# Mutating an antibody Fv against a bacterial AtuA-like protein

The starting design is an antibody Fv, a pair of heavy and light variable domains, modelled against a bacterial AtuA-like ferredoxin-fold domain-containing protein.

Target sequence: MLKIKVTLGEIAYARSGDKGSSSNVGIIFINSQIFDWAVKNLTCDVVGNYFSKIALGGVERYLMENLNAINFILKDSLDGGGSESLLNDAQGKTHAQGLLKMKVTIPKEIISNEV

Starting design: VH: EVQLVESGGGLVQPGGSLRLSCAASGFTISDFDINWVRQAPGKGLEWVGEILSKFLQGTTHYAESVKGRFTISRDDSKNSLYLQMNSLKTEDTAVYYCARDTAPALNPDDPEIHENPWGQGTTVTVSS VL: DIVMTQTPLSLSVTPGQPASISCKSSQSLVTVNGDTYLNWVLQKPGQSPQRLIYELSNRDSGVPDRFSGSGSGTDFTLKISRVEAEDVGVYYCMQDLEELTFGQGTKLEIK

A model of the two together, with the target as the first chain:
Amino acid sequence: MLKIKVTLGEIAYARSGDKGSSSNVGIIFINSQIFDWAVKNLTCDVVGNYFSKIALGGVERYLMENLNAINFILKDSLDGGGSESLLNDAQGKTHAQGLLKMKVTIPKEIISNEV
Amino acid sequence: EVQLVESGGGLVQPGGSLRLSCAASGFTISDFDINWVRQAPGKGLEWVGEILSKFLQGTTHYAESVKGRFTISRDDSKNSLYLQMNSLKTEDTAVYYCARDTAPALNPDDPEIHENPWGQGTTVTVSS
Amino acid sequence: DIVMTQTPLSLSVTPGQPASISCKSSQSLVTVNGDTYLNWVLQKPGQSPQRLIYELSNRDSGVPDRFSGSGSGTDFTLKISRVEAEDVGVYYCMQDLEELTFGQGTKLEIK
């Protein structure tokens, strides 16, 4: 058993907010092993594809290594997104809730080493 | 529209080798985890192995029954996977399918990611 | 490995009557968020396998609503409310929480 499916909400916490026409999602992983996995795998392309109907200007990310956290900027997500948030209800009512619903495949060993 | 097509099956003697192909159309094969599954004559389905998406570094995993003998690889320029089968045994006689996994790190509300195409299968017969 | 066990292995049904297939897993297929990684796959005669149900109860596109999946962490059921001739084939439960494993299959035939 080398892999397992989880949602990001099982291995992280997240909050969202706004910045001009963009929104940000800060995500904090429960440990550094999962953070290291996320640095390799939770890329701007992955998050951009996940939020393709919202992040119309693309996605940037900023690593906060001492906090085991990544801040994603969803560019141009608020100008049309507020009135169109009902069209994107699979991500939930906030972008952070939406990100935490993302299903990922992760090495089982980095999950099973957490208590 | 999404399709997988296996090819390369045939008759081979025990100890021989064979390479199967799995060609994808309608989607980018490296975006998804892909499984090889086989079915011996008159038997059920048996997982053979997998290759994970490019987002998971293309990591491969194999069933114990084939580990060390079978190798999965991917050629993105041909949008194809390969199953290299070495040291074949009569127990490897089966129809071999490739199938797309349903759990990529993609938007869960996109109905395309829940499509689960299986190929038509390619038959491998290992006998003397 | 997660072992999947199906019962019955063979089922003969009069058209229009219900059918029920049971599947048990050796480990829970439910994650903390309540997602259940149990699938049902049908292989019609002479065809390749095709998935009917994913994540316990979600029907794939084009699957009639007479098919329904239900269950708990280790006990799962596929129900067909009214069996039709086109439903013949072998039904497999399959988990995709980890490496894929399949039940033995249940052959559905029409009386």
């Amino acid at each position: 058993m080398l892999k397992i499916k989880v949602t990001l909400g099982e291995i992280a916490y997240a909050r969202s907010g706004d910045k001009g026409s963009s929104s940000n999602v800060g995500i904090i992983f429960i440990n550094s092993q999962i953070f290291d996995w996320a640095v390799k795998n939770l890329t701007c392309d992955v998050v951009g594809n996940y939020f393709s109907k919202i992040a119309l200007g693309g996605v940037e990310r900023y690593l906060m290594e001492n906090l085991n956290a990544i801040n994603f900027i969803l560019k141009d997500s608020l100008d049309g997104g507020g009135s169109e948030s009902l069209l994107n209800d699979a991500q939930g009512k906030t972008h952070a809730q939406g990100l935490l619903k993302m299903k990922v495949t992760i090495p089982k060993e980095i999950i099973s080493n957490e208590v | 529209e999404v399709q997988l097509v296996e090819s390369g099956g045939g008759l081979v003697q025990p100890g021989g080798s064979l390479r199967l192909s799995c060609a994808a159309s309608g989607f980018t094969i490296s975006d998804f985890d892909i499984n090889w599954v086989r079915q011996a004559p008159g038997k059920g389905l048996e997982w053979v192995g997998e290759i994970l998406s490019k987002f998971l570094q293309g990591t491969t995993h194999y069933a114990e029954s084939v580990k060390g003998r079978f190798t999965i690889s991917r050629d993105d320029s041909k949008n194809s996977l390969y199953l290299q089968m070495n040291s074949l045994k009569t127990e490897d006689t089966a129809v071999y399918y490739c199938a797309r996994d349903t759990a990529p790190a993609l938007n869960p509300d996109d109905p395309e990611i829940h499509e689960n195409p299986w190929g038509q299968g390619t038959t491998v017969t290992v006998s003397s | 490995d997660i072992v999947m066990t199906q019962t019955p292995l063979s089922l003969s049904v009069t058209p229009g009557q219900p059918a029920s297939i049971s599947c048990k897993s050796s480990q829970s297929l439910v994650t903390v968020n309540g997602d259940t990684y149990l699938n049902w796959v049908l292989q019609k005669p002479g065809q390749s396998p095709q998935r009917l149900i994913y994540e316990l109860s979600n029907r794939d596109s084009g699957v009639p609503d007479r098919f329904s999946g239900s269950g708990s962490g280790t006990d799962f059921t596929l129900k067909i409310s009214r069996v039709e001739a086109e439903d013949v084939g072998v039904y497999y439960c399959m988990q995709d929480l980890e490496e894929l494993t399949f039940g033995q299959g249940t052959k559905l035939e029409i009386k």

Residues are numbered sequentially along each chain, not by an antibody convention. All structures and binding outcomes here are computational estimates, and none has been measured.

The Fv sits across a lysine-rich pair of target strands. Heavy Glu50 forms a salt bridge with target Lys3, heavy Asp101 and light Asp96 pair with target Lys5, and light Asp35 and Glu55 pair with target Lys103. Light Tyr37 rests against target Lys5, whose backbone hydrogen-bonds to that of light Leu97. Around these strands, the binder's loops reach helical parts of the target, including Glu10, Trp37, Val46, Tyr50 and Lys108.

Each mutant is compared with the working design, the best sequence up to that point.

## Light Asp35Ser

For light Asp35Ser, the predicted binding verdict is strongly unfavorable. The aspartate, in CDR-L1, forms a salt bridge with target Lys103, which neutral serine cannot do. Losing the charge is a plausible cause, but the mutant cannot be placed reliably on the target, so its contacts are unknown.

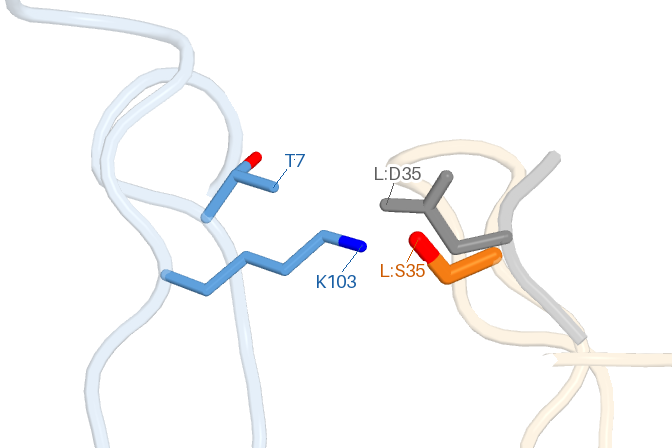
Light Asp35Ser laid onto the earlier design's pose near target Thr7 and Lys103, with the old side chain gray, the new one orange and target residues blue. Each close-up shows one of several predicted models, with close polar atoms joined by dashes; the text counts only contacts that most of the models share.

## Heavy Asp33Glu

When introduced into this binder, heavy Asp33Glu is predicted to impair binding. This CDR-H1 aspartate only grazes target Lys3 and Thr105, and the mutant's placement is uncertain. Glutamate keeps the charge and adds a methylene group, which suggests that length matters here.

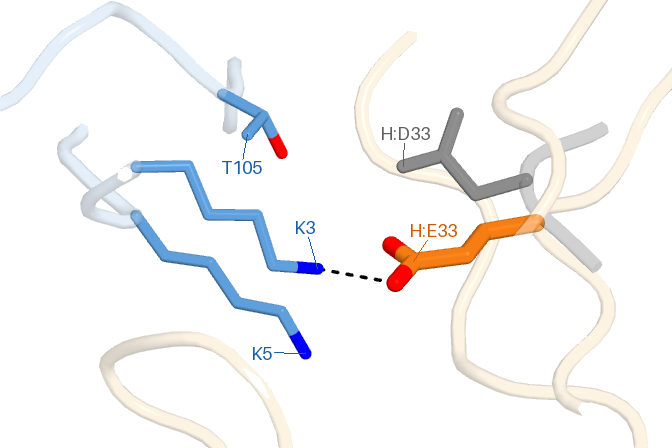
Heavy Asp33Glu with target Lys3, Lys5 and Thr105.

## Heavy Asp33Gly

For the heavy Asp33Gly mutant, the modelled interface binds far worse. Glycine removes the side chain that brushes target Lys3 and Thr105 and makes the backbone more flexible. Again no dependable pose emerges. Since both lengthening and removal are penalized, the position appears to suit a short acid, although such slight contacts do not explain the size of the loss.

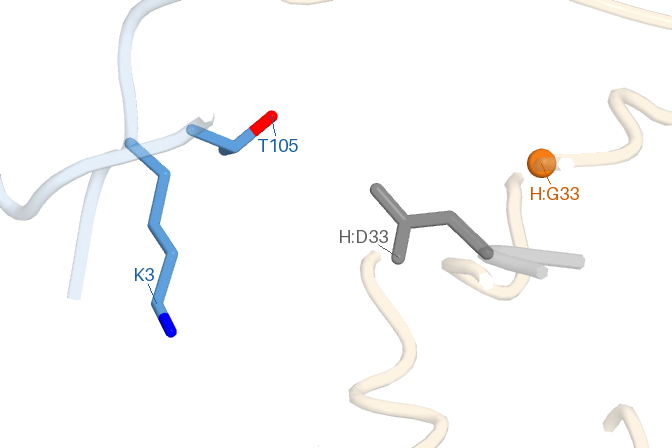
Heavy Asp33Gly with target Lys3 and Thr105.

## Light Tyr37Leu

Swapping in light Tyr37Leu is expected to leave a much weaker binder. The CDR-L1 tyrosine lies against target Lys5, and an aromatic ring offers a broad, electron-rich face to a lysine side chain. Branched, aliphatic leucine probably cannot replace that surface, though the mutant's structure is too uncertain to show it.

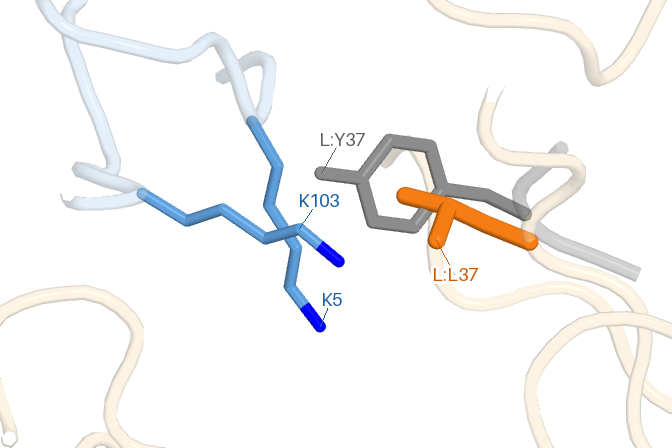
Light Tyr37Leu with target Lys5 and Lys103.

## Light Val32Lys

The light Val32Lys mutant is predicted to bind more tightly than the working design. Valine, in CDR-L1, touches target Glu10 and hydrogen-bonds to it through the backbone. Lysine stays against Glu10, but this model lacks the hydrogen bond, and light Asn33 no longer rests on target Thr7.

No salt bridge appears, so the contacts alone do not account for the gain. Longer-range attraction between lysine and glutamate is a reasonable inference. Light Lys32 enters the working design.

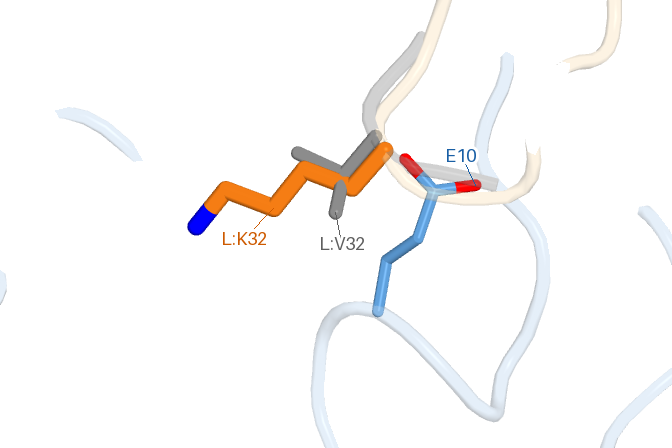
Light Val32Lys beside target Glu10.

## Heavy Leu56Tyr

The computed outcome of heavy Leu56Tyr is a more stable complex. In the current working design, this CDR-H2 leucine makes only glancing contact with target Asn41 and Thr105. Tyrosine fits against target Trp37, Asn41 and Thr105 and hydrogen-bonds to the Thr105 backbone. Heavy Gln57 also comes to rest on target Lys40, and light Asn33 regains its contact with target Thr7.

The larger ring seems to fill the space between a target helix and strand, while its hydroxyl adds a polar anchor. Heavy Tyr56 is carried forward.

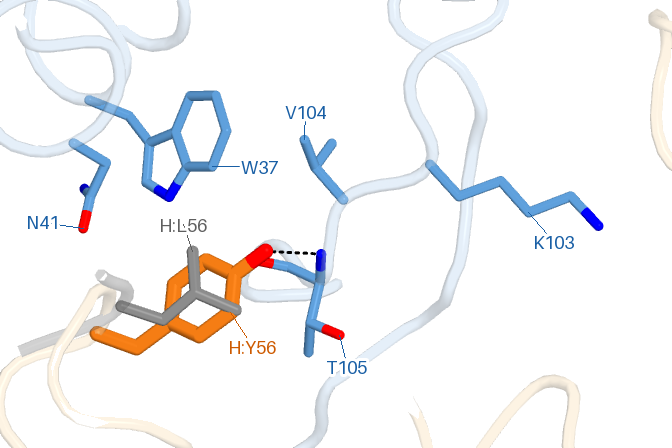
Heavy Leu56Tyr among target Trp37, Asn41, Lys103, Val104 and Thr105.

## Heavy Gln57Arg

For heavy Gln57Arg, the predicted verdict is neutral. Like glutamine, arginine at this CDR-H2 position leans on target Lys40. It adds a hydrogen bond to target Asn41 but brings a positive charge close to the lysine, and these effects may cancel. Glutamine stays.

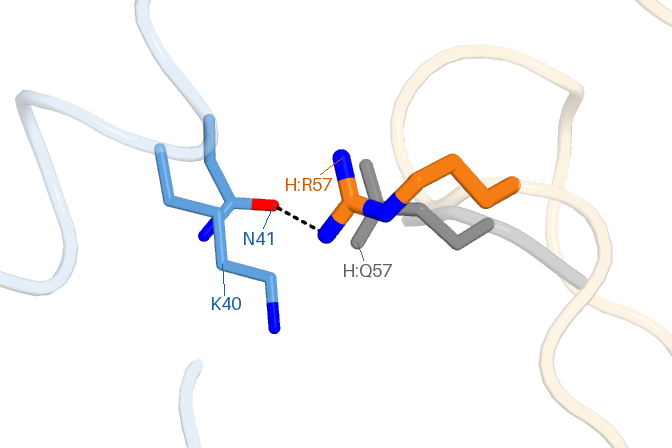
Heavy Gln57Arg with target Lys40 and Asn41.

## Heavy Asn107Glu

Introduced into the working design, heavy Asn107Glu has essentially no effect on predicted binding. The CDR-H3 asparagine hydrogen-bonds to target Ser52 and touches target Lys53. Glutamate keeps the Lys53 contact and forms a salt bridge there, but gives up the hydrogen bond. This looks like an even trade of polar interactions, and the mutation is not kept.

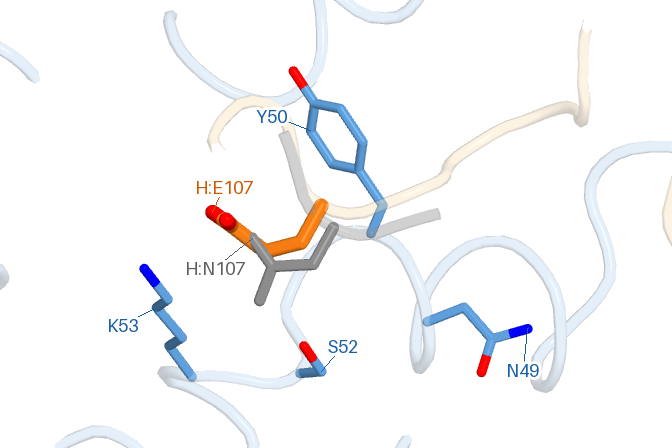
Heavy Asn107Glu with target Asn49, Tyr50, Ser52 and Lys53.

## Heavy Leu52Thr

With heavy Leu52Thr, the interface is computed to bind far worse. The CDR-H2 leucine only just reaches target Thr105, and threonine makes no lasting contact with the target. So small a change in contact hardly explains the penalty. Leucine may support the shape of the surrounding loops in a way that a smaller, polar, β-branched residue cannot. It remains in place.

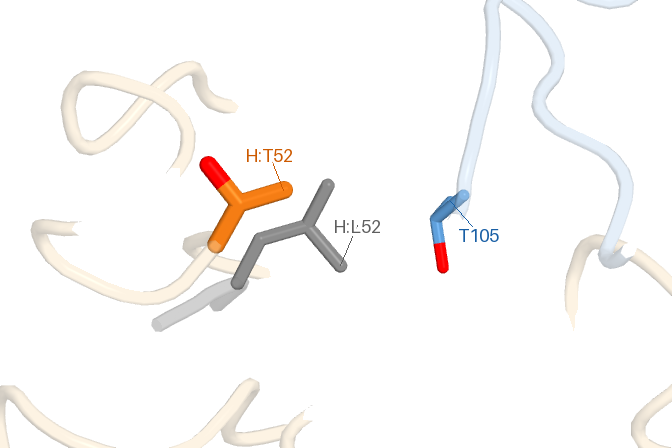
Heavy Leu52Thr near target Thr105.

## Heavy Asn107His

Swapping in heavy Asn107His is expected to leave an equally good binder. Histidine exchanges asparagine's contacts with target Ser52 and Lys53 for packing against target Tyr50. The small ring apparently recovers about as much as is lost, so the working design is unchanged.

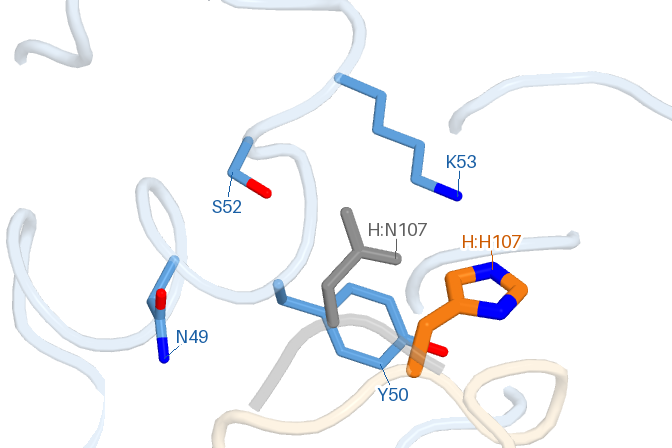
Heavy Asn107His with target Asn49, Tyr50, Ser52 and Lys53.

## Heavy Asp101Ser

The heavy Asp101Ser mutant is predicted to bind less tightly than the working design. The CDR-H3 aspartate forms a salt bridge with target Lys5, whereas serine finds no consistent partner on the target. The charge pair evidently contributes even though other binder residues also engage this lysine. Aspartate is retained.

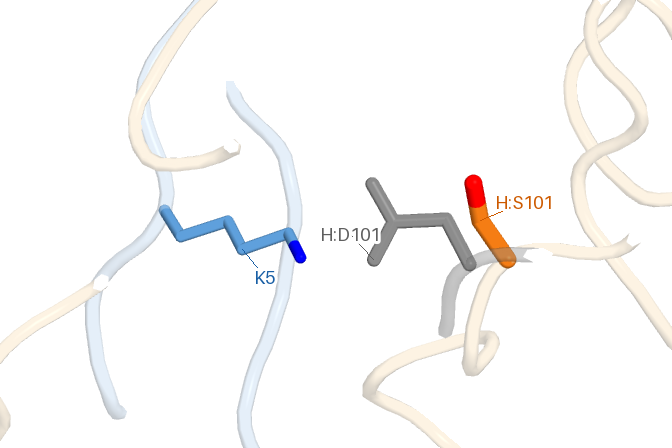
Heavy Asp101Ser near target Lys5.

## Heavy Ala105Val

The computed outcome of heavy Ala105Val is a complex of about the same stability. Alanine, in CDR-H3, touches target Val46 and shares a backbone-to-backbone hydrogen bond with target Tyr50. Valine keeps the Val46 contact and reaches target Met102, but loses that bond. The extra nonpolar contact may simply offset the loss, and alanine stays.

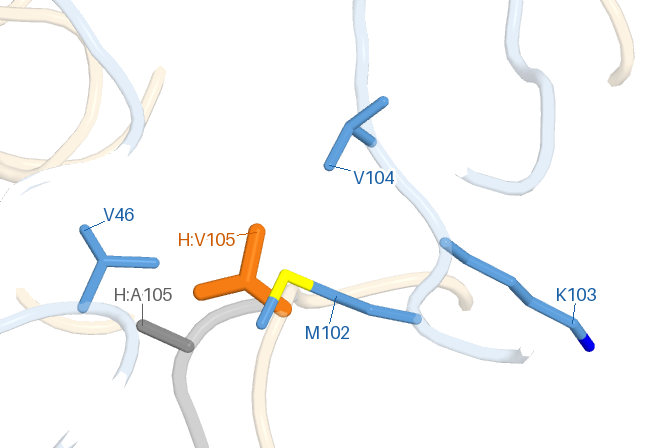
Heavy Ala105Val with target Val46, Met102, Lys103 and Val104.

## Light Glu55Gln

For light Glu55Gln, the predicted binding verdict is neutral. The CDR-L2 glutamate pairs with target Lys103, while the similarly sized but uncharged glutamine has no persistent target contact. A salt bridge can add little when its attraction barely repays the cost of drawing charges out of water, which may be the case here. The mutation is not adopted.

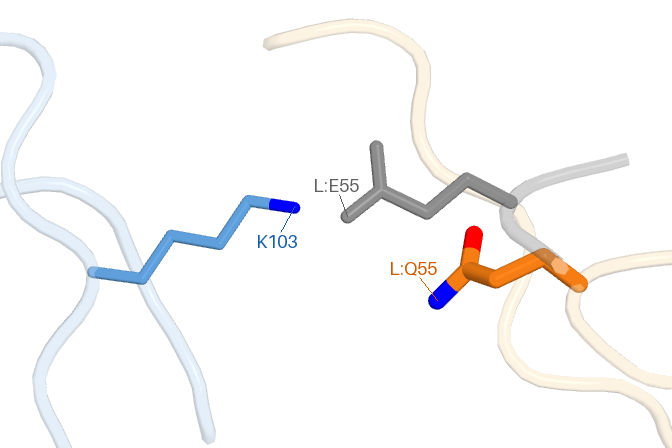
Light Glu55Gln near target Lys103.

## Light Asn33Leu

When introduced into this binder, light Asn33Leu makes no appreciable difference to predicted binding. The CDR-L1 asparagine sits against target Thr7. Leucine covers target Thr7, Gly9 and Glu10, and light Asp35 gains a hydrogen bond to Thr7. The wider contact may earn little because it lays a hydrophobic group on a largely polar surface. Asparagine stays.

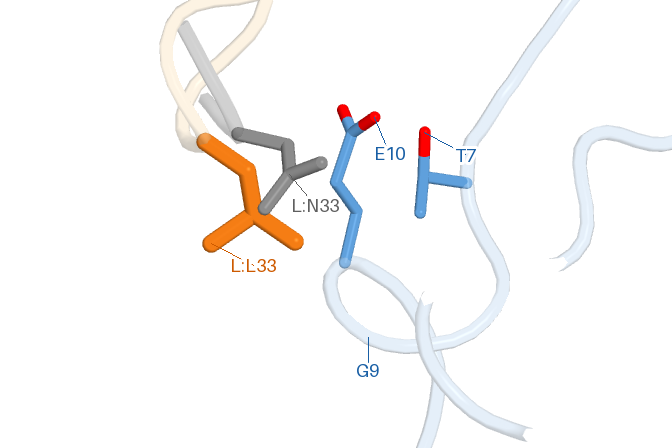
Light Asn33Leu with target Thr7, Gly9 and Glu10.

## Heavy Asn107Trp

For the heavy Asn107Trp mutant, the modelled interface binds better. In place of asparagine's contacts with target Ser52 and Lys53, tryptophan nestles against target Tyr50, Phe51, Leu87 and Gly98. Elsewhere, heavy Ala105 meets target Met102, heavy Pro108 meets target Lys101, and light Thr31 gains a hydrogen bond to target Glu10. Light Asp96 loses its backbone hydrogen bond to target Lys5.

Glutamate and histidine are both neutral at this position, and histidine packs only against target Tyr50. The comparison suggests that the gain needs a ring large enough to cover the wider hydrophobic patch, perhaps helped by the accompanying shifts. Heavy Trp107 joins the working design.

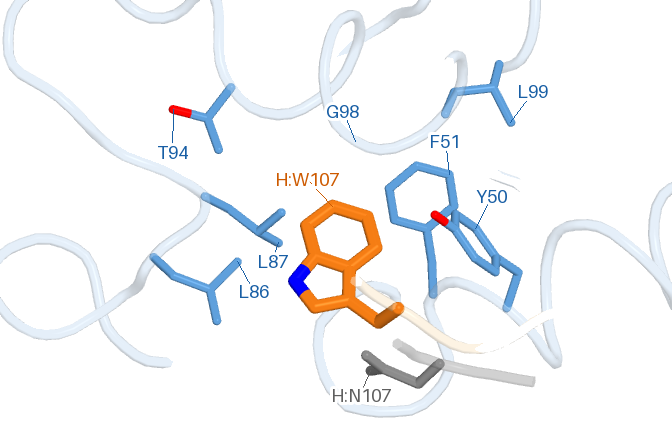
Heavy Asn107Trp, with the old binder laid onto the new pose, among target residues including Tyr50, Phe51, Leu87 and Gly98.

## Light Thr31Lys

Swapping in light Thr31Lys is expected to leave binding about as strong as before. The CDR-L1 threonine already touches and hydrogen-bonds to target Glu10. Lysine replaces that bond with a salt bridge and also hydrogen-bonds to the backbone of target Lys5. However, light Lys32 loses the backbone hydrogen bond to Glu10 that it has in the current working design, and light Asn33 loses its packing there. The loop seems to redistribute its contacts without net benefit, and threonine is kept.

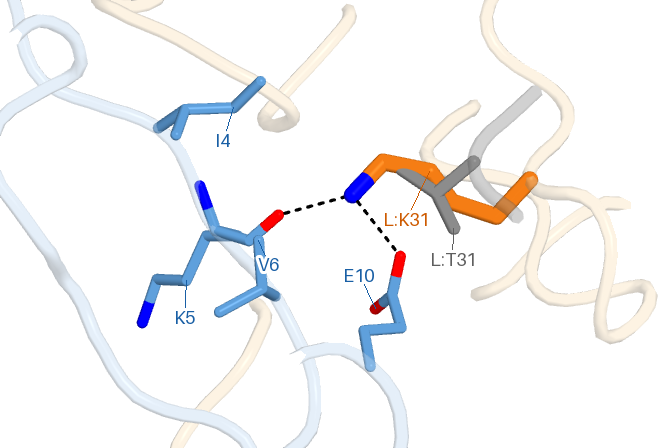
Light Thr31Lys with target Ile4, Lys5, Val6 and Glu10.

## Light Val32Lys, heavy Leu56Tyr and heavy Asn107Trp together

The best design of the series carries these three mutations. It is predicted to bind far better than the starting design, and its interface is modelled with confidence.

Final design: VH: EVQLVESGGGLVQPGGSLRLSCAASGFTISDFDINWVRQAPGKGLEWVGEILSKFYQGTTHYAESVKGRFTISRDDSKNSLYLQMNSLKTEDTAVYYCARDTAPALWPDDPEIHENPWGQGTTVTVSS VL: DIVMTQTPLSLSVTPGQPASISCKSSQSLVTKNGDTYLNWVLQKPGQSPQRLIYELSNRDSGVPDRFSGSGSGTDFTLKISRVEAEDVGVYYCMQDLEELTFGQGTKLEIK

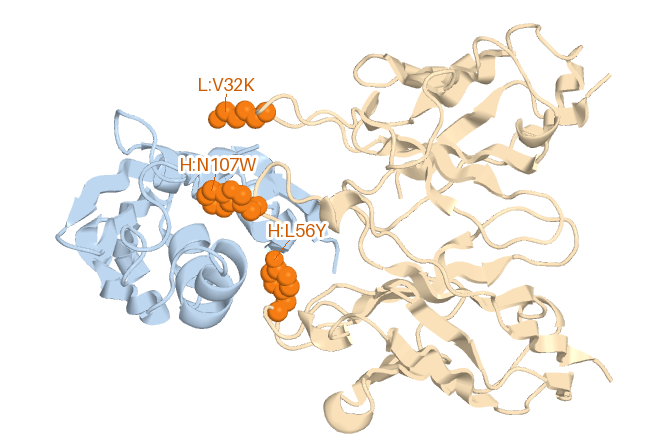
The whole final complex, with the target pale blue, the binder pale orange and the side chains that differ from the start as orange spheres.

## What the target wants from a binder

The predictions favor acidic and aromatic partners for the target's strand lysines, especially Lys5. In the final model, heavy Asp33 and Asp101 form salt bridges with it and light Tyr37 lies against it. Heavy Glu50 and light Glu98 pair with target Lys3 and Lys108, respectively, though no mutant tests them.

Beside this charged center, the predictions favor large aromatic residues: tyrosine at heavy 56, against target Asn41 and Thr105, and tryptophan at heavy 107, on the hydrophobic patch around target Tyr50 and Phe51. Near target Glu10, lysine is preferred to valine at light 32, but a further lysine at light 31 adds nothing clear.

The changes to avoid are lengthening or removing the side chain of heavy Asp33, replacing heavy Asp101 or light Asp35 with serine, and trading light Tyr37 for leucine or heavy Leu52 for threonine. The evidence for light Asp35 comes from the starting design; in the final model it sits near the like charge of target Glu10, so its role there is less certain. Light 55 tolerates losing its charge, and new contacts bring little predicted benefit when they displace existing ones or place like charges together.